The target is an Smr domain-containing protein from a Candidatus Rokubacteria bacterium.

Target sequence: MSGARIAGRSSGRPDVPVRSVGPELLLLGQTTDEARDRVEQYLDDAFLAGLASVRLVHGKGTGALRRAVRDLLACHPLVESFRDGEPSEGGTGATVAALKVG

Starting minibinder sequence: EEEESEEERRRRRRRRFRRVLRKVKKALRKFAENPSLEGSFLDKALALLAELPDPEDAEAIGRYIVVVVESRGRDRIAEAIKEALRERMAEAAQ

Computed backbone of the complex, before any changes:
Amino acid sequence: MSGARIAGRSSGRPDVPVRSVGPELLLLGQTTDEARDRVEQYLDDAFLAGLASVRLVHGKGTGALRRAVRDLLACHPLVESFRDGEPSEGGTGATVAALKVG
Amino acid sequence: EEEESEEERRRRRRRRFRRVLRKVKKALRKFAENPSLEGSFLDKALALLAELPDPEDAEAIGRYIVVVVESRGRDRIAEAIKEALRERMAEAAQ
């Protein structure tokens, strides 16, 4: 039992709260496994809410998170296409995915 | 019954929607793993859509199923689901 005496926010990167289906999902600071899980659920929710496109903010970093997200998008049945964000959309720190129309 | 808040009603509807969606995703995964389950998958999908009393919810999940099965080349299943949704939406408009 004896957990860690967590001294606050430094031990865990802040989770990106995605309670409602908005047009963007913040993935900064997450592991690639956490990001895949969140992106999968988010894409389902976004598609079901009728969004035409979404913005996935993964950051630049080492590129690992960006690559994991884009690998997932490339094979995802709900995704029509994806591209880097425009400068106003986060540049290479974000990926914009267009969702299929059912 | 008259004392359920709109928030409680929305929460209950969301929980049913997510429960049905979870079952749909499981059925889609099983079908992907064993394509010979085509007939039983269609029956299961239609039964799951019938668990959603709100026509808009059934349409949303039905469209989800259609997109997924079309991505796998299963256009006959997709058409069957589209037909069932059209019939349901027409009945709701009556």
């Amino acid at each position: 039992m004896s957990g860690a005496r967590i001294a606050g926010r430094s031990s865990g990167r802040p989770d990106v709260p995605v309670r409602s289906v908005g047009p963007e999902l913040l993935l900064l600071g997450q592991t690639t496994d956490e990001a895949r899980d969140r992106v999968e659920q988010y894409l389902d929710d976004a598609f079901l809410a009728g969004l035409a496109s979404v913005r996935l903010v993964h950051g630049k970093g080492t590129g690992a998170l960006r690559r994991a997200v884009r690998d997932l998008l490339a094979c995802h049945p709900l995704v029509e296409s994806f591209r880097d964000g425009e400068p106003s959309e986060g540049g290479t720190g974000a990926t914009v995915a267009a969702l299929k129309v059912g | 019954e008259e004392e359920e808040s709109e928030e409680e009603r929305r929460r209950r509807r969301r929980r049913r929607f997510r429960r049905v969606l979870r079952k749909v995703k499981k059925a889609l995964r099983k079908f992907a793993e064993n394509p010979s389950l085509e007939g039983s998958f269609l029956d299961k999908a239609l039964a799951l859509l019938a668990e959603l009393p709100d026509p808009e919810d059934a349409e949303a999940i039905g469209r989800y199923i259609v997109v997924v099965v079309e991505s796998r080349g299963r256009d006959r299943i997709a058409e069957a689901i589209k037909e069932a949704l059209r019939e349901r939406m027409a009945e709701a408009a009556q």

All structures and binding changes described here are computational predictions, not experimental measurements.

## Round 1: positions 18 and 56

The starting binder changes R to Y at position 18, in helix 1, and E to G at position 56, in helix 3. Predicted affinity increases.

Binder R18 forms a salt bridge with target D45. The tyrosine hydrogen-bonds to D45 instead, packs against target V18 and R19, and adds a hydrogen bond to the R19 backbone. G56 only grazes target V16, so the ring's combination of packing and polar contacts is the likelier source of the gain. Both substitutions carry forward into the reference, the best design so far, on which the next round builds.

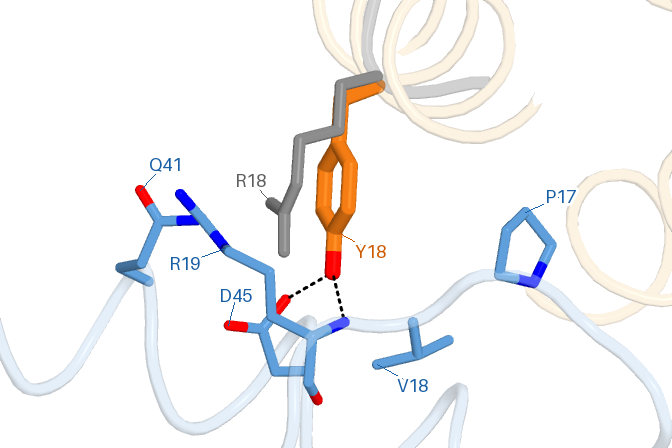
R to Y at position 18 near target V18, R19 and D45, with the old binder overlaid on the new pose (old side chain gray, new orange, target residues blue). Each close-up shows one of several predicted models, with close polar atoms joined by dashes; the description keeps to bonds found in a majority of the models.

## Round 2: positions 13 and 57

With R to S at position 13, in helix 1, and D to E at position 57, in helix 3, predicted affinity is about unchanged.

Serine loses R13's hydrogen bond to the backbone of target D15 and most of its packing against target P17, while E57 meets P17 as aspartate does. Binder F17 also loses contact with target V18. These contacts seem dispensable, unless the glutamate compensates. The reference stays.

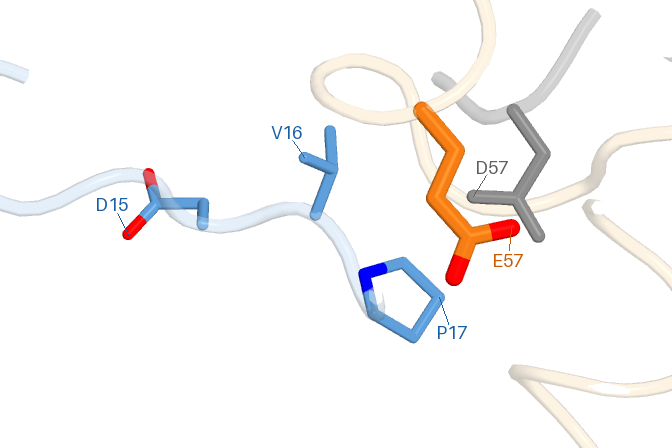
D to E at position 57 beside target D15, V16 and P17.

## Round 3: positions 18 and 67

The substitutions are Y to W at position 18 and, in helix 3, V to F at position 67. Predicted affinity decreases sharply.

The binder docks differently. W18 abandons the tyrosine's partners for target F47 and L78, which V67 covers in the reference, and F67 lands on target D71, L72 and C75. One or both larger rings probably cannot fit the original arrangement.

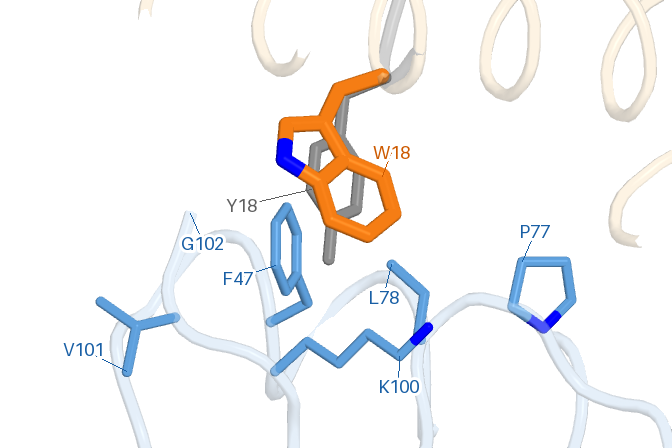
Y to W at position 18 near target F47 and L78, with the old binder overlaid on the new pose.

## Round 4: positions 63 and 68

Helix 3 takes R to K at position 63 and V to R at position 68, and predicted affinity decreases.

Binder R63 rests against target G102, whereas lysine only brushes target F47. R68 keeps valine's contact with target P77 and reaches L78 too, but brings a charge to nonpolar side chains. An added contact need not help when its chemistry is mismatched, though either substitution could be responsible here.

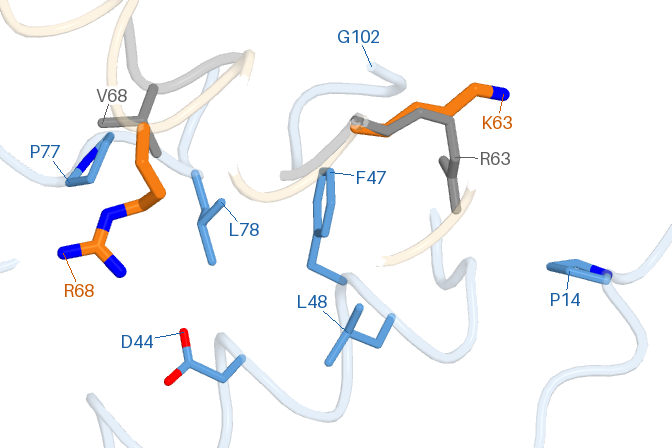
V to R at position 68 and R to K at position 63, with target F47, P77, L78 and G102.

## Round 5: positions 25 and 63

Pairing K to A at position 25, in helix 1, with R to L at position 63 gives a large decrease in predicted affinity.

Alanine cannot replace K25's salt bridge to target D44, and L63 loses target G102 without finding another steady partner. Binder F17 and Y64 also lose their packing against target V18 and L48, respectively. A new contact between binder R22 and target Q41 apparently does not compensate. The missing charge pair is a plausible contributor.

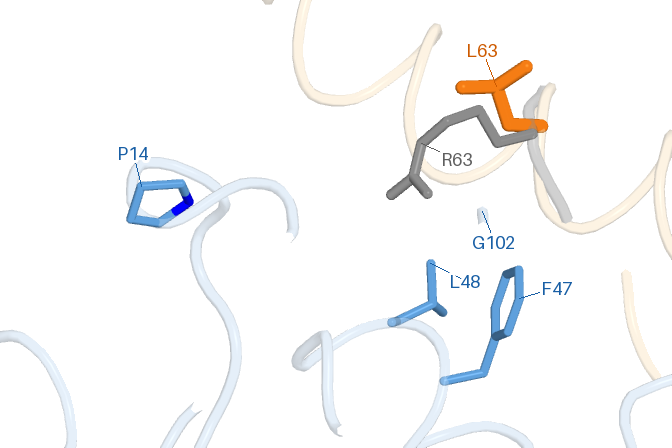
R to L at position 63, shown with target F47, L48 and G102.

## Round 6: positions 18 and 56

This round tries Y to R at position 18 and G to P at position 56. Predicted affinity decreases.

The tyrosine's contacts with target V18, R19 and D45 disappear, and arginine does not recover its original salt bridge. P56 merely skims target D15 and V16. Losing the ring is the simplest explanation, although proline may also strain helix 3.

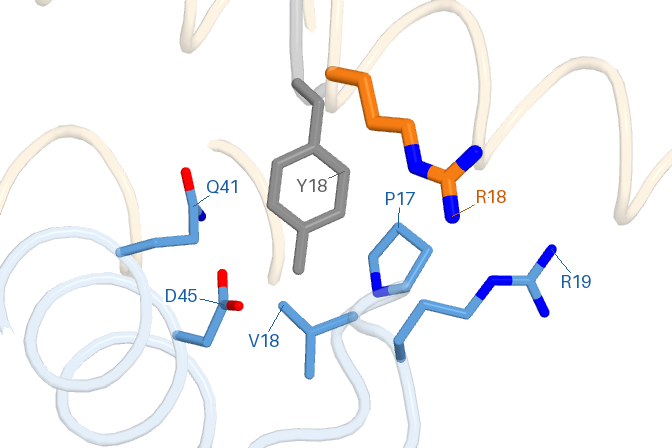
Y to R at position 18, shown with target V18, R19 and D45.

## Round 7: positions 57 and 63

After D to M at position 57 and R to T at position 63, predicted affinity decreases.

Both new side chains keep the old partners: target P17 for M57 and target G102 for T63. Binder R13 stops packing against P17, but a similar loss is tolerated in round 2, so the contacts do not readily explain this result.

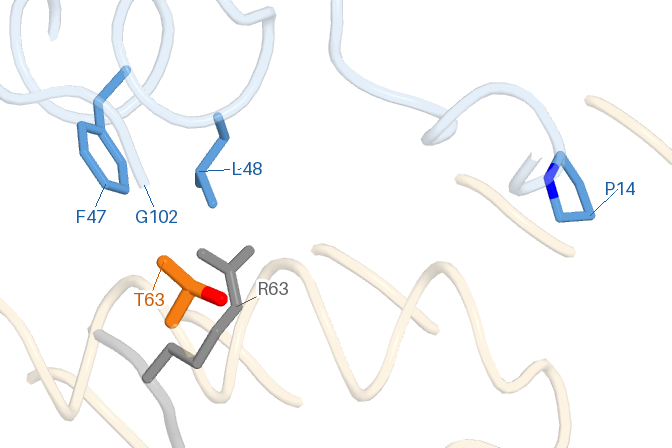
R to T at position 63 near target F47 and G102.

## Round 8: positions 18 and 67

Here Y to R at position 18 accompanies V to K at position 67. Predicted affinity decreases steeply.

No reliable bound arrangement emerges, so new contacts cannot be assigned. The same arginine gives a milder decrease in round 6, which suggests an added cost from lysine. It would put a positive charge where valine sits against nonpolar target F47 and L78 and the positively charged K100.

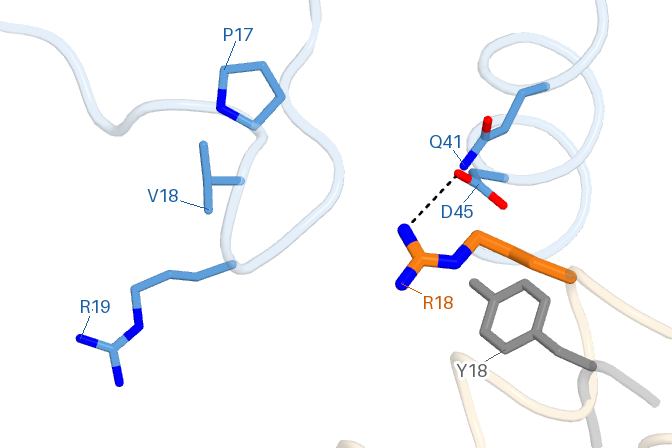
Y to R at position 18, with target P17, V18, R19 and D45.

## Round 9: positions 40 and 57

The binder receives S to E at position 40, in helix 2, and D to G at position 57. Predicted affinity increases.

Neither serine nor glutamate at position 40 makes steady contact with the target. Glycine trades aspartate's packing against target P17 for a light touch on D15 and P17, and binder R13 loses its hydrogen bond and packing there. These contacts do not explain the gain. Removing a negative charge near target D15 is insufficient as an explanation too, since round 7 also removes it. This design becomes the reference, keeping both substitutions.

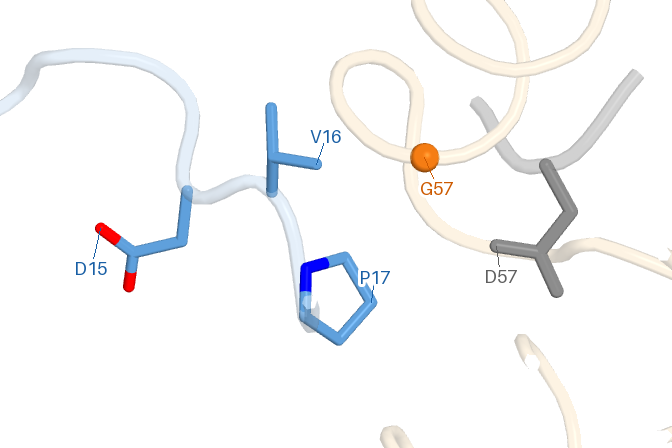
D to G at position 57 beside target D15, V16 and P17.

## Round 10: positions 13 and 67

With R to Q at position 13 and V to I at position 67, predicted affinity decreases greatly.

Q13 packs against target P17, which R13 now only grazes. Isoleucine retains target F47, L78 and K100 but loses the G102 contact that valine makes in this reference, and binder Y64 loses target L48. One extra carbon may be enough to shift helix 3, though the glutamine's effect cannot be separated out.

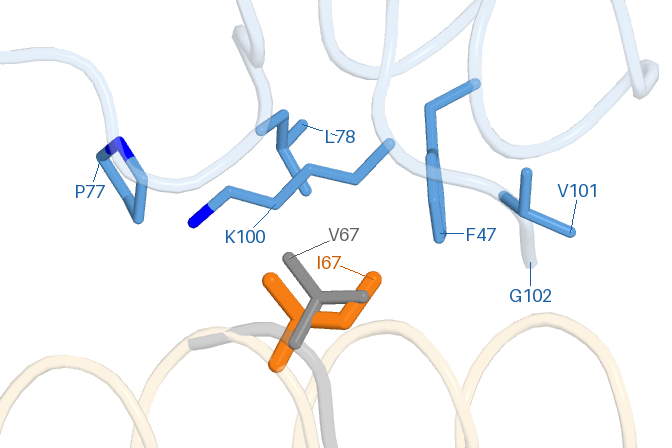
V to I at position 67 among target F47, L78, K100 and G102.

## Round 11: positions 25 and 54

The next pair is K to Y at position 25 and D to Y at position 54, in a loop. A large decrease in predicted affinity follows.

Y25 packs against and hydrogen-bonds to target D44, but a neutral hydroxyl cannot reproduce lysine's salt bridge. Y54 loses aspartate's faint contact with target D15 and P17, and binder Y64 again parts from target L48. Together with round 5, this suggests that the charge at position 25 matters.

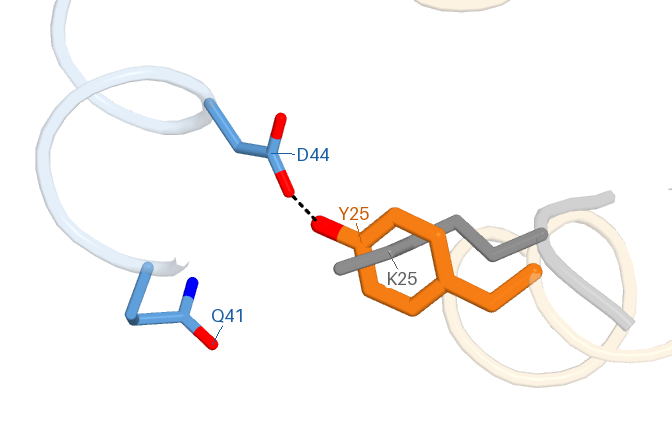
K to Y at position 25 beside target Q41 and D44.

## Round 12: positions 18 and 64

Combining Y to R at position 18 with Y to G at position 64, in helix 3, sharply decreases predicted affinity.

The variant cannot be placed on the target with confidence. In the reference, Y64 hydrogen-bonds to target D44 and packs against D44, F47, L48 and L78. Glycine offers no side chain for this and tends to destabilize helices. With Y18 also gone, the binder has probably lost two anchors.

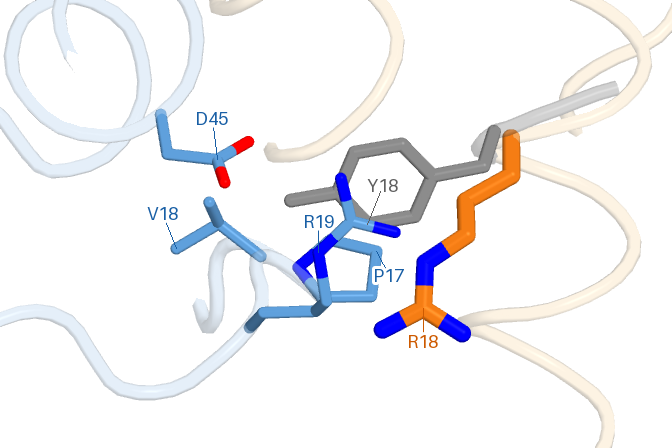
Y to R at position 18 near target V18, R19 and D45, with the variant overlaid on the reference pose.

## Round 13: positions 63 and 67

This variant carries R to H at position 63 and V to D at position 67. Its predicted affinity decreases greatly.

Where it sits on the target is uncertain. In the current reference, both R63 and V67 lie against target F47. Burying aspartate there would mean stripping water from a charged group, a cost that nearby target K100 may not repay. The histidine could contribute as well.

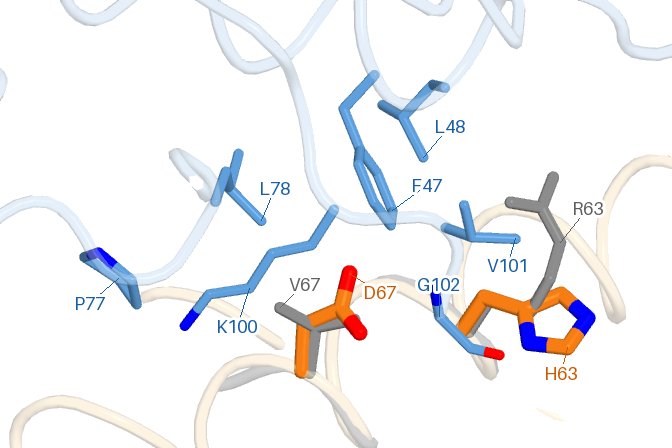
V to D at position 67 and R to H at position 63, overlaid on the reference pose near target F47, L78 and K100.

## Round 14: positions 21 and 64

Substituting L to F at position 21, in helix 1, and Y to W at position 64 leaves predicted affinity about level.

F21 keeps leucine's contact with target L48 and adds D44. Tryptophan, which can donate a hydrogen bond from its ring nitrogen, still bonds to target D44 and covers F47, L48 and L78, though it no longer packs against D44. This patch seems to accept larger residues that preserve its chemistry. Neither substitution is kept.

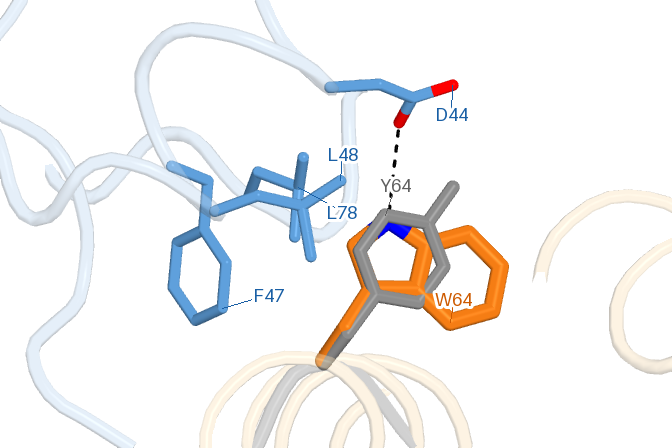
Y to W at position 64 among target D44, F47, L48 and L78.

## Round 15: positions 63 and 67

When the binder takes R to W at position 63 and V to L at position 67, predicted affinity decreases.

W63 keeps target F47 and gains G102. Leucine, like isoleucine earlier, holds target F47, L78 and K100 but loses G102. Being nonpolar appears insufficient at position 67, where valine's compact shape may matter, although the tryptophan could share the cost.

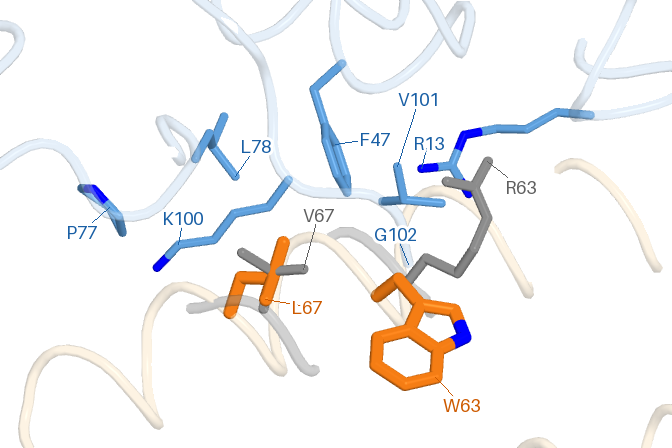
V to L at position 67 and R to W at position 63, with target F47, L78, K100 and G102.

## Round 16: positions 61 and 68

Two helix 3 substitutions, I to M at position 61 and V to R at position 68, produce a steep decrease in predicted affinity.

The binder sits differently on the target. R68 forms a salt bridge with target E40 in place of valine's packing against P77, and position 61 shifts its light contact from target L48 to P77. The new charge pair apparently cannot make up for the original fit. As in round 4, arginine seems a poor replacement for this valine.

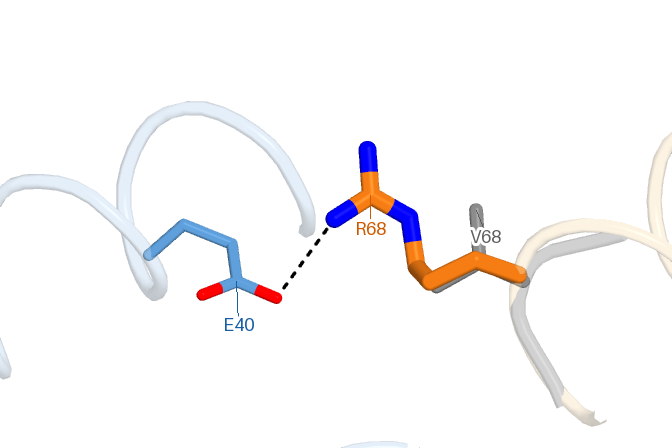
V to R at position 68 beside target E40, with the old binder overlaid on the new pose.

## Round 17: positions 54 and 63

The substitutions are D to G at position 54 and R to Q at position 63. Predicted affinity holds roughly steady.

Glycine gives up only glancing contacts with target D15 and P17, and glutamine lies against target F47 as arginine does. A positive charge therefore seems unnecessary at position 63. The reference is retained.

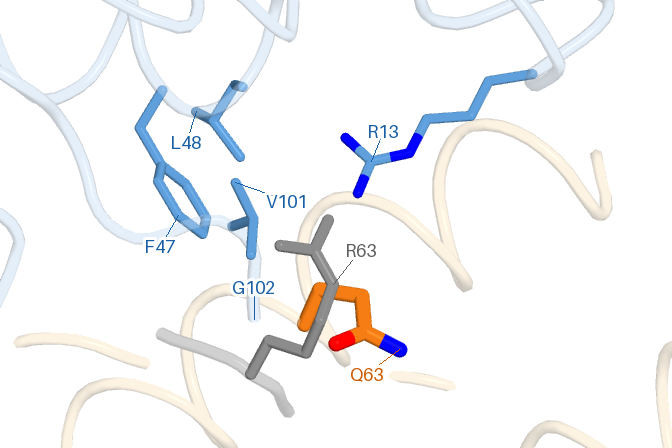
R to Q at position 63 near target F47, L48 and G102.

## Round 18: positions 18 and 54

Following Y to T at position 18 and D to L at position 54, predicted affinity decreases sharply.

Neither new residue makes steady contact with the target. Threonine has a hydroxyl, but is probably too short to reach target D45 or span V18 and R19 as tyrosine does. Since round 17 tolerates losing D54's weak contacts, position 18 is the likelier cause.

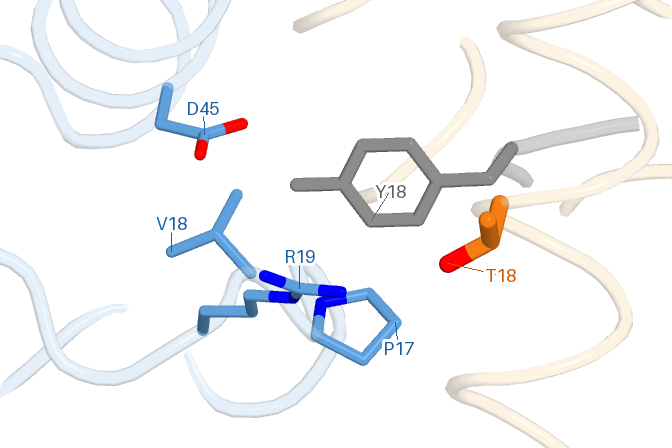
Y to T at position 18, shown with target V18, R19 and D45.

## Round 19: positions 10 and 18

Helix 1 takes R to K at position 10 and Y to I at position 18. There is a large decrease in predicted affinity.

Position 10 has no stable target contact before or after. Isoleucine loses the tyrosine's packing against target V18 and R19 and its hydrogen bonds to R19 and D45. Hydrophobicity alone apparently cannot replace the ring's reach and polar tip.

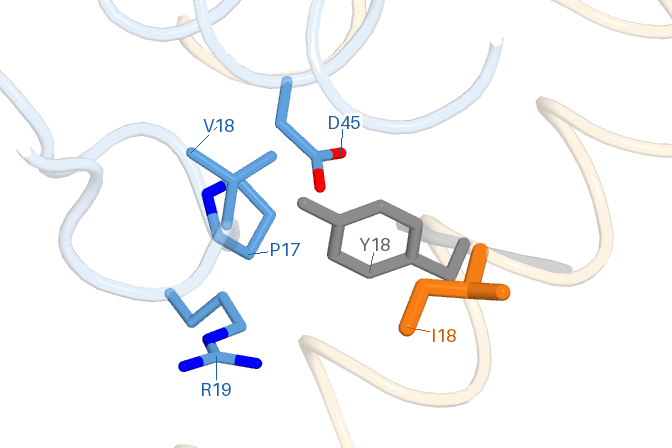
Y to I at position 18, shown with target V18, R19 and D45.

## The best design and what the target wants

The best design is the reference from round 9: EEEESEEERRRRRRRRFYRVLRKVKKALRKFAENPSLEGEFLDKALALLAELPDPGGAEAIGRYIVVVVESRGRDRIAEAIKEALRERMAEAAQ

It carries R to Y at position 18, S to E at position 40, E to G at position 56 and D to G at position 57. Predicted affinity increases greatly over the starting binder, and the interface is modelled with confidence.

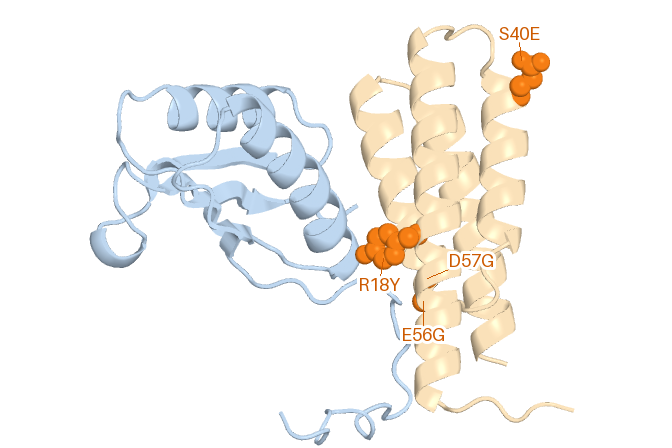
The final complex, with the target pale blue, the binder pale orange and side chains that differ from the start as orange spheres.

The predictions favor a binder whose helices 1 and 3 cover the nonpolar surface around target F47, L48 and L78 while supplying polar partners for D44 and D45. Because substitutions come in pairs, preferences at single positions are inferences.

On helix 1, they favor tyrosine at position 18, reaching target V18, R19 and D45, and lysine at position 25, pairing with target D44. Binder L21 covers target L48, and phenylalanine is tolerated there alongside W64. Binder R14 and F17 lie along the target loop around P17, but are never varied.

On helix 3, they favor an aromatic hydrogen-bond donor at position 64 and compact valines at positions 67 and 68. V67 meets target F47, L78, K100 and G102, while V68 joins binder S71 against target P77. Position 63 accepts arginine or glutamine against target F47. The individual value of binder E40, G56 and G57 remains unclear.

The predictions argue against replacing binder Y18, removing the charge at position 25, or putting charged or bulkier residues at positions 67 and 68.